A minibinder against TsaE, replacement by replacement

The starting design was a 63-residue minibinder modelled against TsaE, a tRNA threonylcarbamoyladenosine biosynthesis protein from the Patescibacteria group.

Target sequence: MYTVYIMHEVISNSPEETQKYAERIVQALAQIKGTRGTGTIVALQGNLGAGKTVFVKGVAQALGIKETITSPTFVIEKKYTLPAQASWKNLIHIDAYRLESEDELNTLDWSYIATDPNNLIMLEWPEQVGRGVPDRAVWIEFEVVDDTTRKLHIPTSIKLD

Starting binder: MKRIPALARIDDPDLLARLREKDYKPAGYFVYGEIDERGILYVYSRETKKLLMEIPLDEVIYR

In silico complex, binder last:
């Protein structure tokens, strides 16, 4: 038995367009957040330079964060407290690049982080933690086309209008 | 013969190994490609766009 998610493709020709897609996606996620009572996980898959961190910057900007967003590759996890009017209390940015298995997620208190409905979680390099990523996670795949152009593959369950 | 973009969870070590042999790197257990009405998943090279594998998926749950 196989689970299949139908995806659609959007094209970004600049970091700014990637960030506009990030805003639309996070707004859509905010509209469905309250139905689960659990953390919201966005899994960002793609090669180095494919736009994953640019996307997280777009999410942070849309949610009112004014701090500089950088990938937490070495510290693995970074938590940002969101403004009171945001749909979540925390934005948690995880870069799994240096992790070797889902077991290493336990060192981050993953079970508490992932199940807290106050958390919006941006997980870069989700393939490094395999089964540690719940089936409910929203997978976005980033594909490099050329120097300025990226393709984003987004589940059709996420309405971008 | 209409193919639409899809992400498939393939928890089958032999299939994942065959994909790696064809220079496709899965995202954990997830394979990106296109699926048709028969449930055949078409997997392409991200670099060359060439078709690497056709995987008939039986008993598909769409989400």
């Amino acid at each position: 038995m196989y689970t299949v998610y139908i995806m659609h493709e959007v094209i970004s020709n600049s970091p700014e367009e990637t960030q506009k897609y990030a805003e639309r996606i996070v707004q859509a996620l905010a509209q469905i957040k309250g139905t689960r009572g659990t953390g919201t996980i966005v899994a960002l898959q793609g090669n180095l330079g494919a736009g994953k961190t640019v996307f997280v910057k777009g999410v942070a900007q849309a949610l009112g964060i004014k701090e500089t967003i950088t990938s937490p590759t070495f510290v693995i996890e970074k938590k940002y407290t969101l403004p009171a009017q945001a749909s979540w209390k925390n934005l948690i940015h995880i870069d799994a690049y240096r992790l070797e298995s889902e077991d290493e997620l336990n060192t981050l208190d993953w079970s508490y982080i992932a199940t807290d409905p106050n958390n919006l979680i941006m997980l870069e390099w989700p393939e490094q933690v395999g089964r540690g990523v719940p089936d409910r996670a929203v997978w976005i795949e980033f594909e490099v086309v050329d120097d300025t152009t990226r393709k984003l593959h987004i589940p059709t369950s996420i309405k971008l209008d | 013969m209409k193919r639409i973009p899809a992400l498939a969870r393939i928890d089958d070590p032999d299939l994942l190994a065959r994909l790696r042999e064809k220079d496709y790197k899965p995202a954990g257990y997830f394979v990106y490609g296109e699926i048709d009405e028969r449930g055949i998943l078409y997997v392409y090279s991200r670099e060359t766009k060439k078709l690497l594998m056709e995987i008939p998926l039986d008993e598909v749950i769409y989400r």

The binder held the target's N-terminal strand between two strands of its own. On one side, binder P5, L7 and R9 made backbone hydrogen bonds with target M7, Y5 and T3; on the other, binder E59, I61 and R63 paired with target Y2 and V4. Nearby, binder A27 and F30 rested against target W139, while binder R9 and R46 formed salt bridges with target D135 and E141, respectively. All structures and outcomes here are computed predictions, with no affinity measurement behind them.

Trial 1 combined A8E and R9L, and predicted affinity decreased sharply. In the binder's first strand, A8 had only grazed target T3 and V4, while R9 had supplied backbone pairing and a salt bridge. The variant could not be placed reliably on the target, and this trial alone could not separate the two replacements.

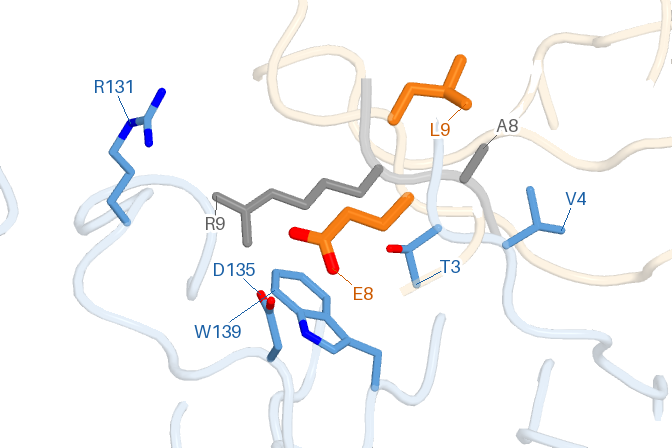
A8E and R9L laid onto the earlier pose near target T3, V4 and D135, with old side chains gray, new ones orange and target residues blue. In every panel, a dashed line is a polar contact in that particular model; some don't hold up in repeat predictions, and the text doesn't count them.

In trial 2, E59Y was predicted to be neutral. This binder loop position kept its backbone hydrogen bond to target Y2, and the new ring leaned against target M1. The added contact brought no evident benefit, perhaps because a chain terminus offers little firm surface.

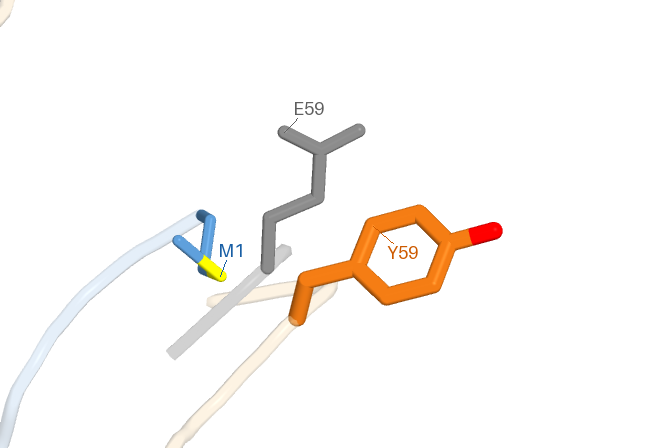
E59Y beside target M1.

Trial 3, L57Y, scored far below the starting design. The leucine, in a binder loop, had lain against target Y2; with tyrosine there, no dependable binding arrangement emerged. The ring's hydroxyl may have been hard to accommodate, though there were no contacts to confirm this.

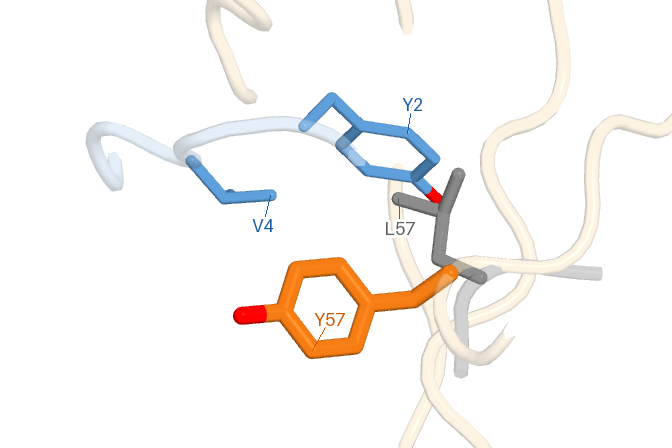
L57Y with target Y2 and V4.

With E59N in trial 4, the modelled interface improved, and this became the best design so far. Asparagine made the same backbone hydrogen bond to target Y2 as glutamate had. The side chain was shorter and uncharged, but the contacts did not explain the gain.

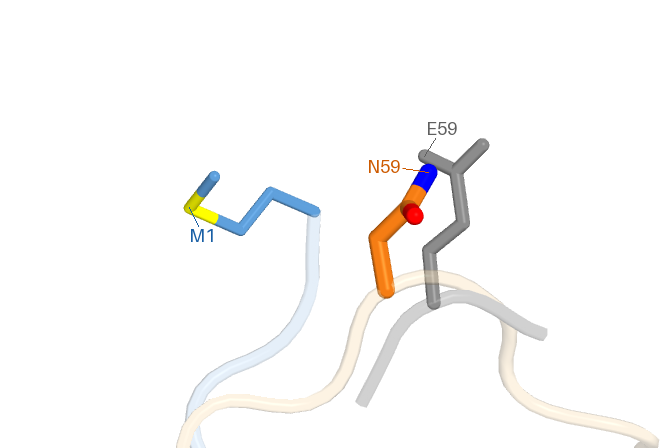
E59N near target M1.

Trial 5 tested I61T, which left predicted affinity essentially unchanged. In the binder's C-terminal strand, threonine preserved the backbone bonds to target Y2 and V4 but gave up isoleucine's contact with target M1. Both residues are beta-branched and suit strands, so the pairing probably mattered more than that contact.

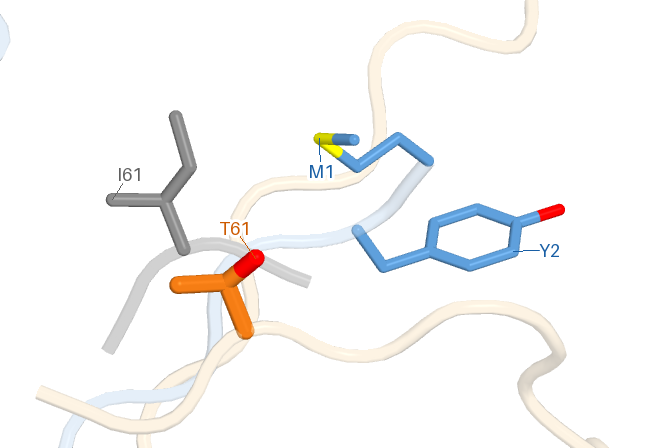
I61T alongside target M1 and Y2.

In trial 6, A27V with L57F scored level with the best design so far and was not kept. Binder loop residue A27 had touched target E127 and W139, and valine extended that contact to P126 and V133. Phenylalanine met target Y2 as leucine had. Opposing effects could have cancelled, but an aromatic ring at binder position 57 was evidently tolerable, which made size alone an unlikely explanation for L57Y.

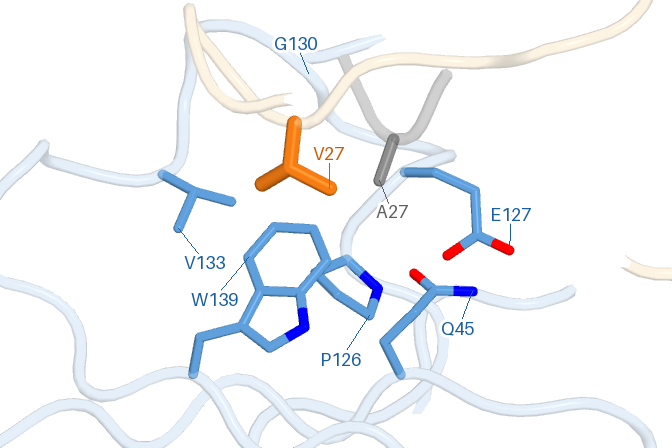
A27V among target P126, E127, V133 and W139.

Trial 7 introduced L57I, and the variant was expected to be a weaker binder. Isoleucine still touched target Y2, so no missing contact accounted for the decline. Branching close to the backbone may fit this loop less well than the shapes of leucine and phenylalanine.

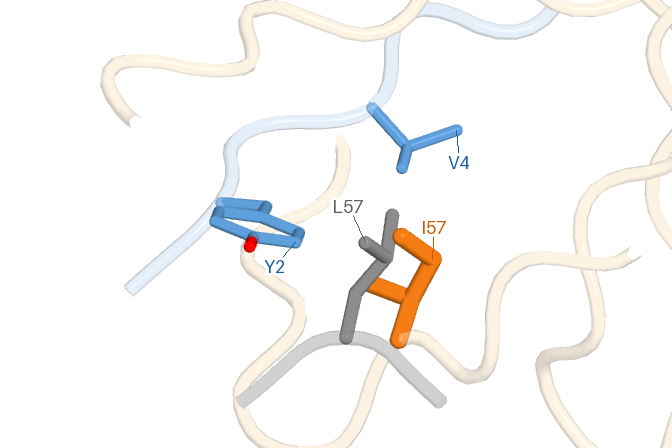
L57I next to target Y2 and V4.

A27E, in trial 8, was predicted to be deleterious. Glutamate exchanged alanine's snug contacts with target E127 and W139 for one with Q45, and brought its negative charge close to E127. Elsewhere, binder R9 gained a hydrogen bond to the backbone of target V133, while binder K49 lost a salt bridge to target E143. Charge repulsion and poorer packing were the likely costs.

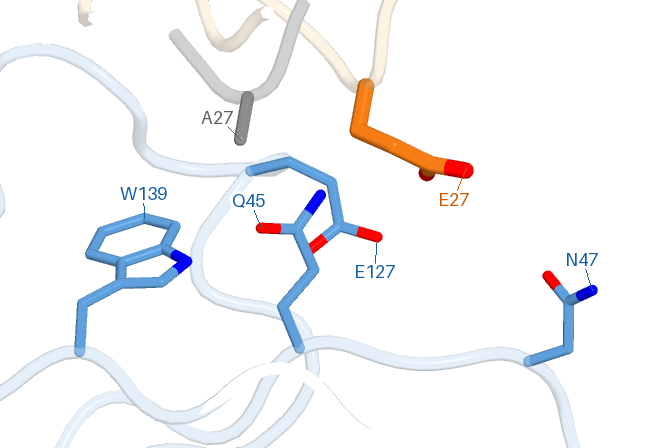
A27E with target Q45, E127 and W139.

In trial 9, A8Y lowered predicted affinity steeply, leaving no trustworthy model of the complex. The alanine had made only glancing contact with target T3 and V4, yet both variants that enlarged it failed to settle on the target. I inferred that there is little room here, either against the target or within the binder's fold.

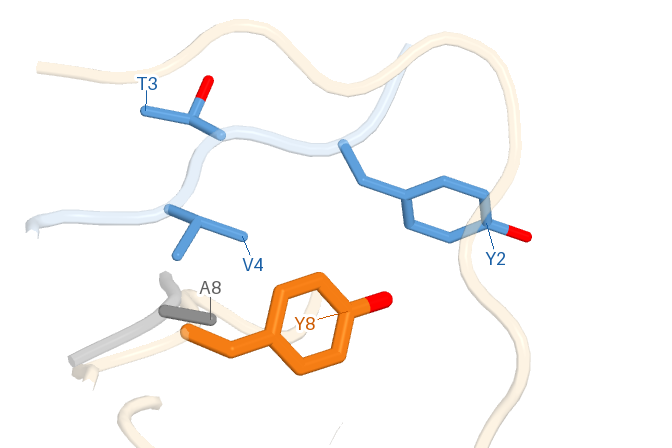
A8Y near target Y2, T3 and V4.

The modelled interface deteriorated with G28D in trial 10. Glycine in this binder loop had skimmed target E127 and G130, and aspartate also brushed R131 without forming a salt bridge. The loop may need glycine's backbone freedom, or the carboxylate may have been unwelcome near E127.

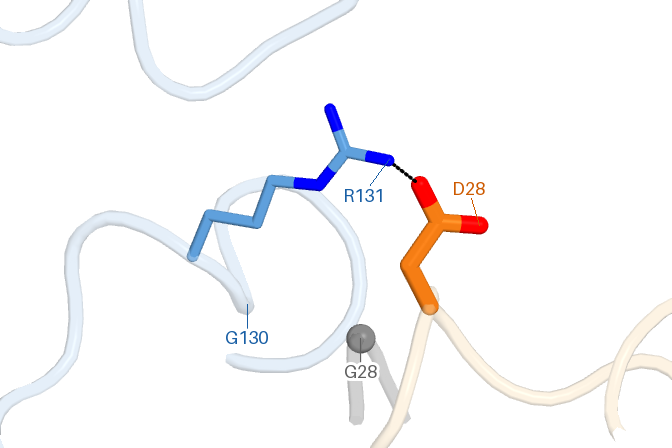
G28D beside target G130 and R131.

Trial 11, R9N, made no appreciable difference to predicted affinity. Asparagine retained the backbone bond to target T3 and added side-chain contact with it, but lost arginine's contact and salt bridge with target D135. That ion pair therefore seemed dispensable.

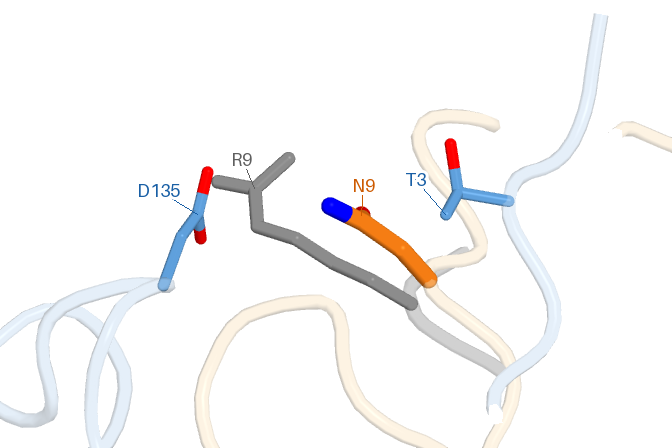
R9N with target T3 and D135.

In trial 12, F30K increased predicted affinity greatly and was carried forward. In the binder's second strand, phenylalanine had lain against target W139. Lysine kept that contact and added a hydrogen bond to the backbone of target D135. It plausibly suited the site because its hydrocarbon stem can cover tryptophan while its charged tip reaches polar groups in an acidic neighbourhood.

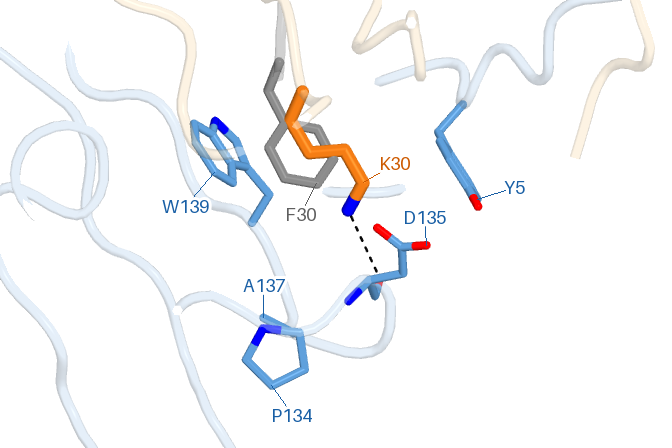
F30K with target Y5, D135 and W139.

K30D, in trial 13, scored far below this new best design. Aspartate still touched target W139 but lost the bond to the D135 backbone. Contacts shifted elsewhere too: binder R9 left target D135 and bonded to the backbone of G130 and V133, and binder K25 parted from target E127. A short acid cannot donate lysine's hydrogen bond, and its charge probably suited this patch poorly.

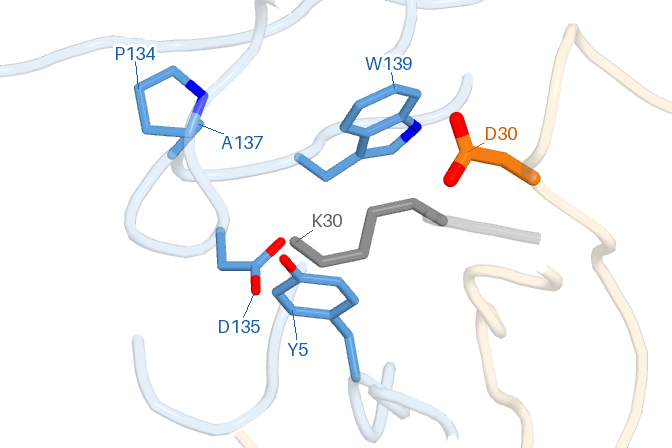
K30D near target D135 and W139.

Trial 14 paired R46H with E47W, a combination predicted to be neutral. In this binder loop, histidine traded arginine's salt bridge with target E141 for hydrogen bonds to E141 and Q45. Tryptophan lay against target N47, which glutamate had scarcely reached, and binder Y32 gained a hydrogen bond to target E143. Gains and losses may have balanced, and neither replacement was kept.

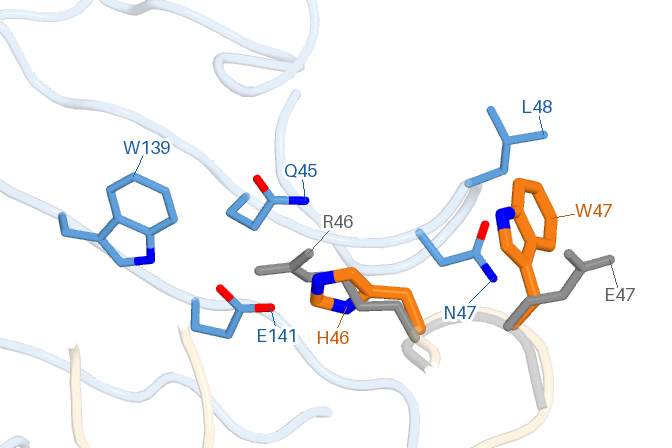
R46H and E47W with target Q45, N47 and E141.

Trial 15 brought together R9L and Y32W, giving an expected stronger binder that became the best design so far. Leucine kept the backbone bond to target T3 and replaced arginine's salt bridge with contact across T3, Y5 and D135. In the binder's second strand, Y32 had touched target E141 and hydrogen-bonded to H153; tryptophan instead spread over M7, W139, I140 and E141 and hydrogen-bonded to Q45.

Around them, binder D11 gained a salt bridge to target R131 and binder Y29 a hydrogen bond to target D135, while binder K30 exchanged its bond to the D135 backbone for a salt bridge with that residue. Broader nonpolar coverage was a plausible cause, though neither replacement could be credited alone. Leucine's acceptability here also pointed to A8E as the likelier problem in trial 1.

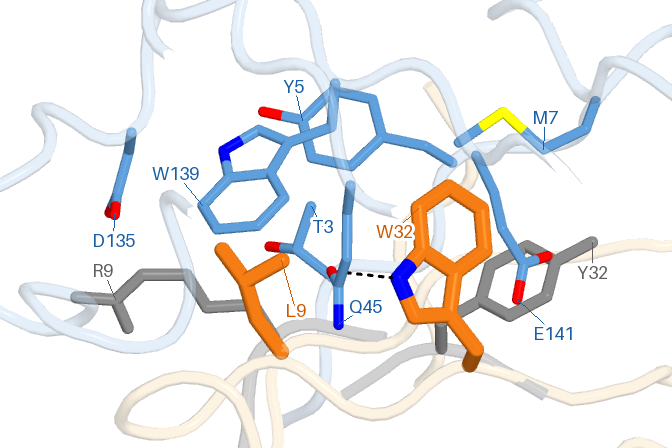
Y32W and R9L with target T3, Y5, M7, Q45, D135 and W139.

With K30E in trial 16, the modelled interface deteriorated severely. Glutamate stayed against target W139 and hydrogen-bonded to Q45, but lost the D135 salt bridge and sat close to the like charge of E127. Binder A27 also came away from target E127 and W139. Since both acids had fared badly at binder position 30, charge looked more important than length.

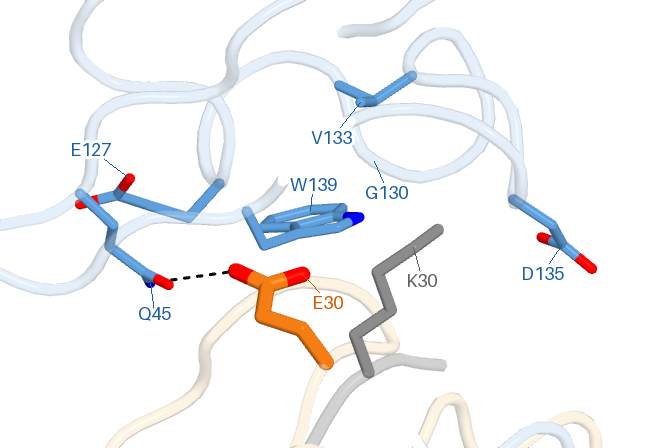
K30E among target Q45, E127, D135 and W139.

Trial 17, N59E, scored on a par with the best design so far, so asparagine stayed. Both residues touched target M1 and made the backbone bond to Y2. The advantage seen in trial 4 may thus have depended on the earlier sequence background.

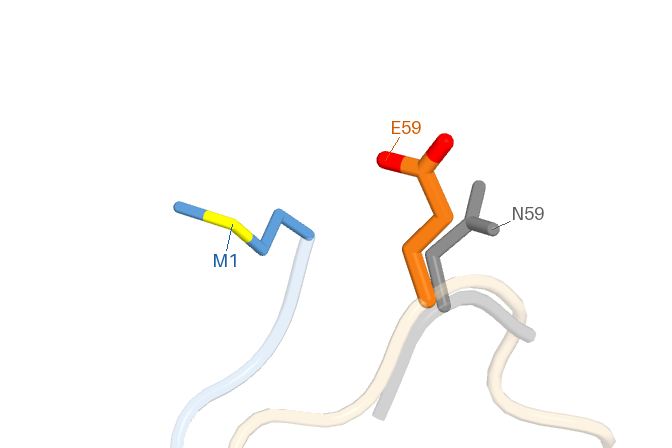
N59E beside target M1.

The best design overall came from trial 15 and carried R9L, F30K, Y32W and E59N. It scored far above the start, with a confidently predicted interface.

Final binder: MKRIPALALIDDPDLLARLREKDYKPAGYKVWGEIDERGILYVYSRETKKLLMEIPLDNVIYR

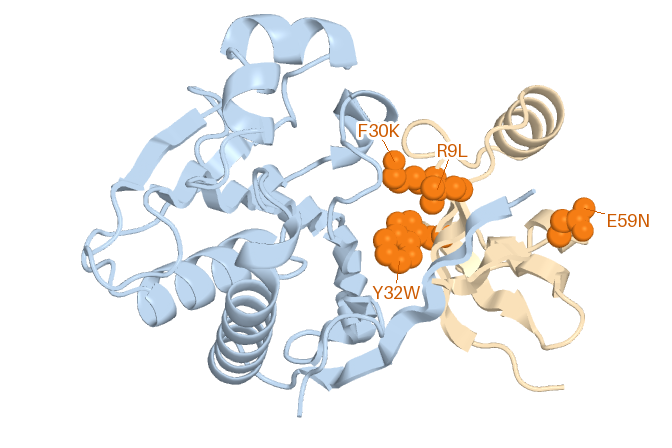
The final complex, target pale blue and binder pale orange, with side chains that differ from the start as orange spheres.

For this target, the predictions favor backbone pairing along both sides of the N-terminal strand, through binder positions 5, 7 and 9 and positions 59, 61 and 63. The side chains at 59 and 61 had some latitude. Beyond the pairing, the clearest preference was for lysine at binder position 30, spanning target W139 and D135. Leucine at 9 and tryptophan at 32 were favored as a pair, covering the target surface around Y5, M7 and W139.

The models also favor keeping alanine at binder position 8, glycine at 28 and a small nonpolar residue at 27. Position 57, against target Y2, suited leucine and appeared to tolerate phenylalanine, but not tyrosine or isoleucine. Above all, the predictions argue against enlarging position 8 or placing acidic side chains at 27, 28 or 30, facing the patch around target E127 and D135.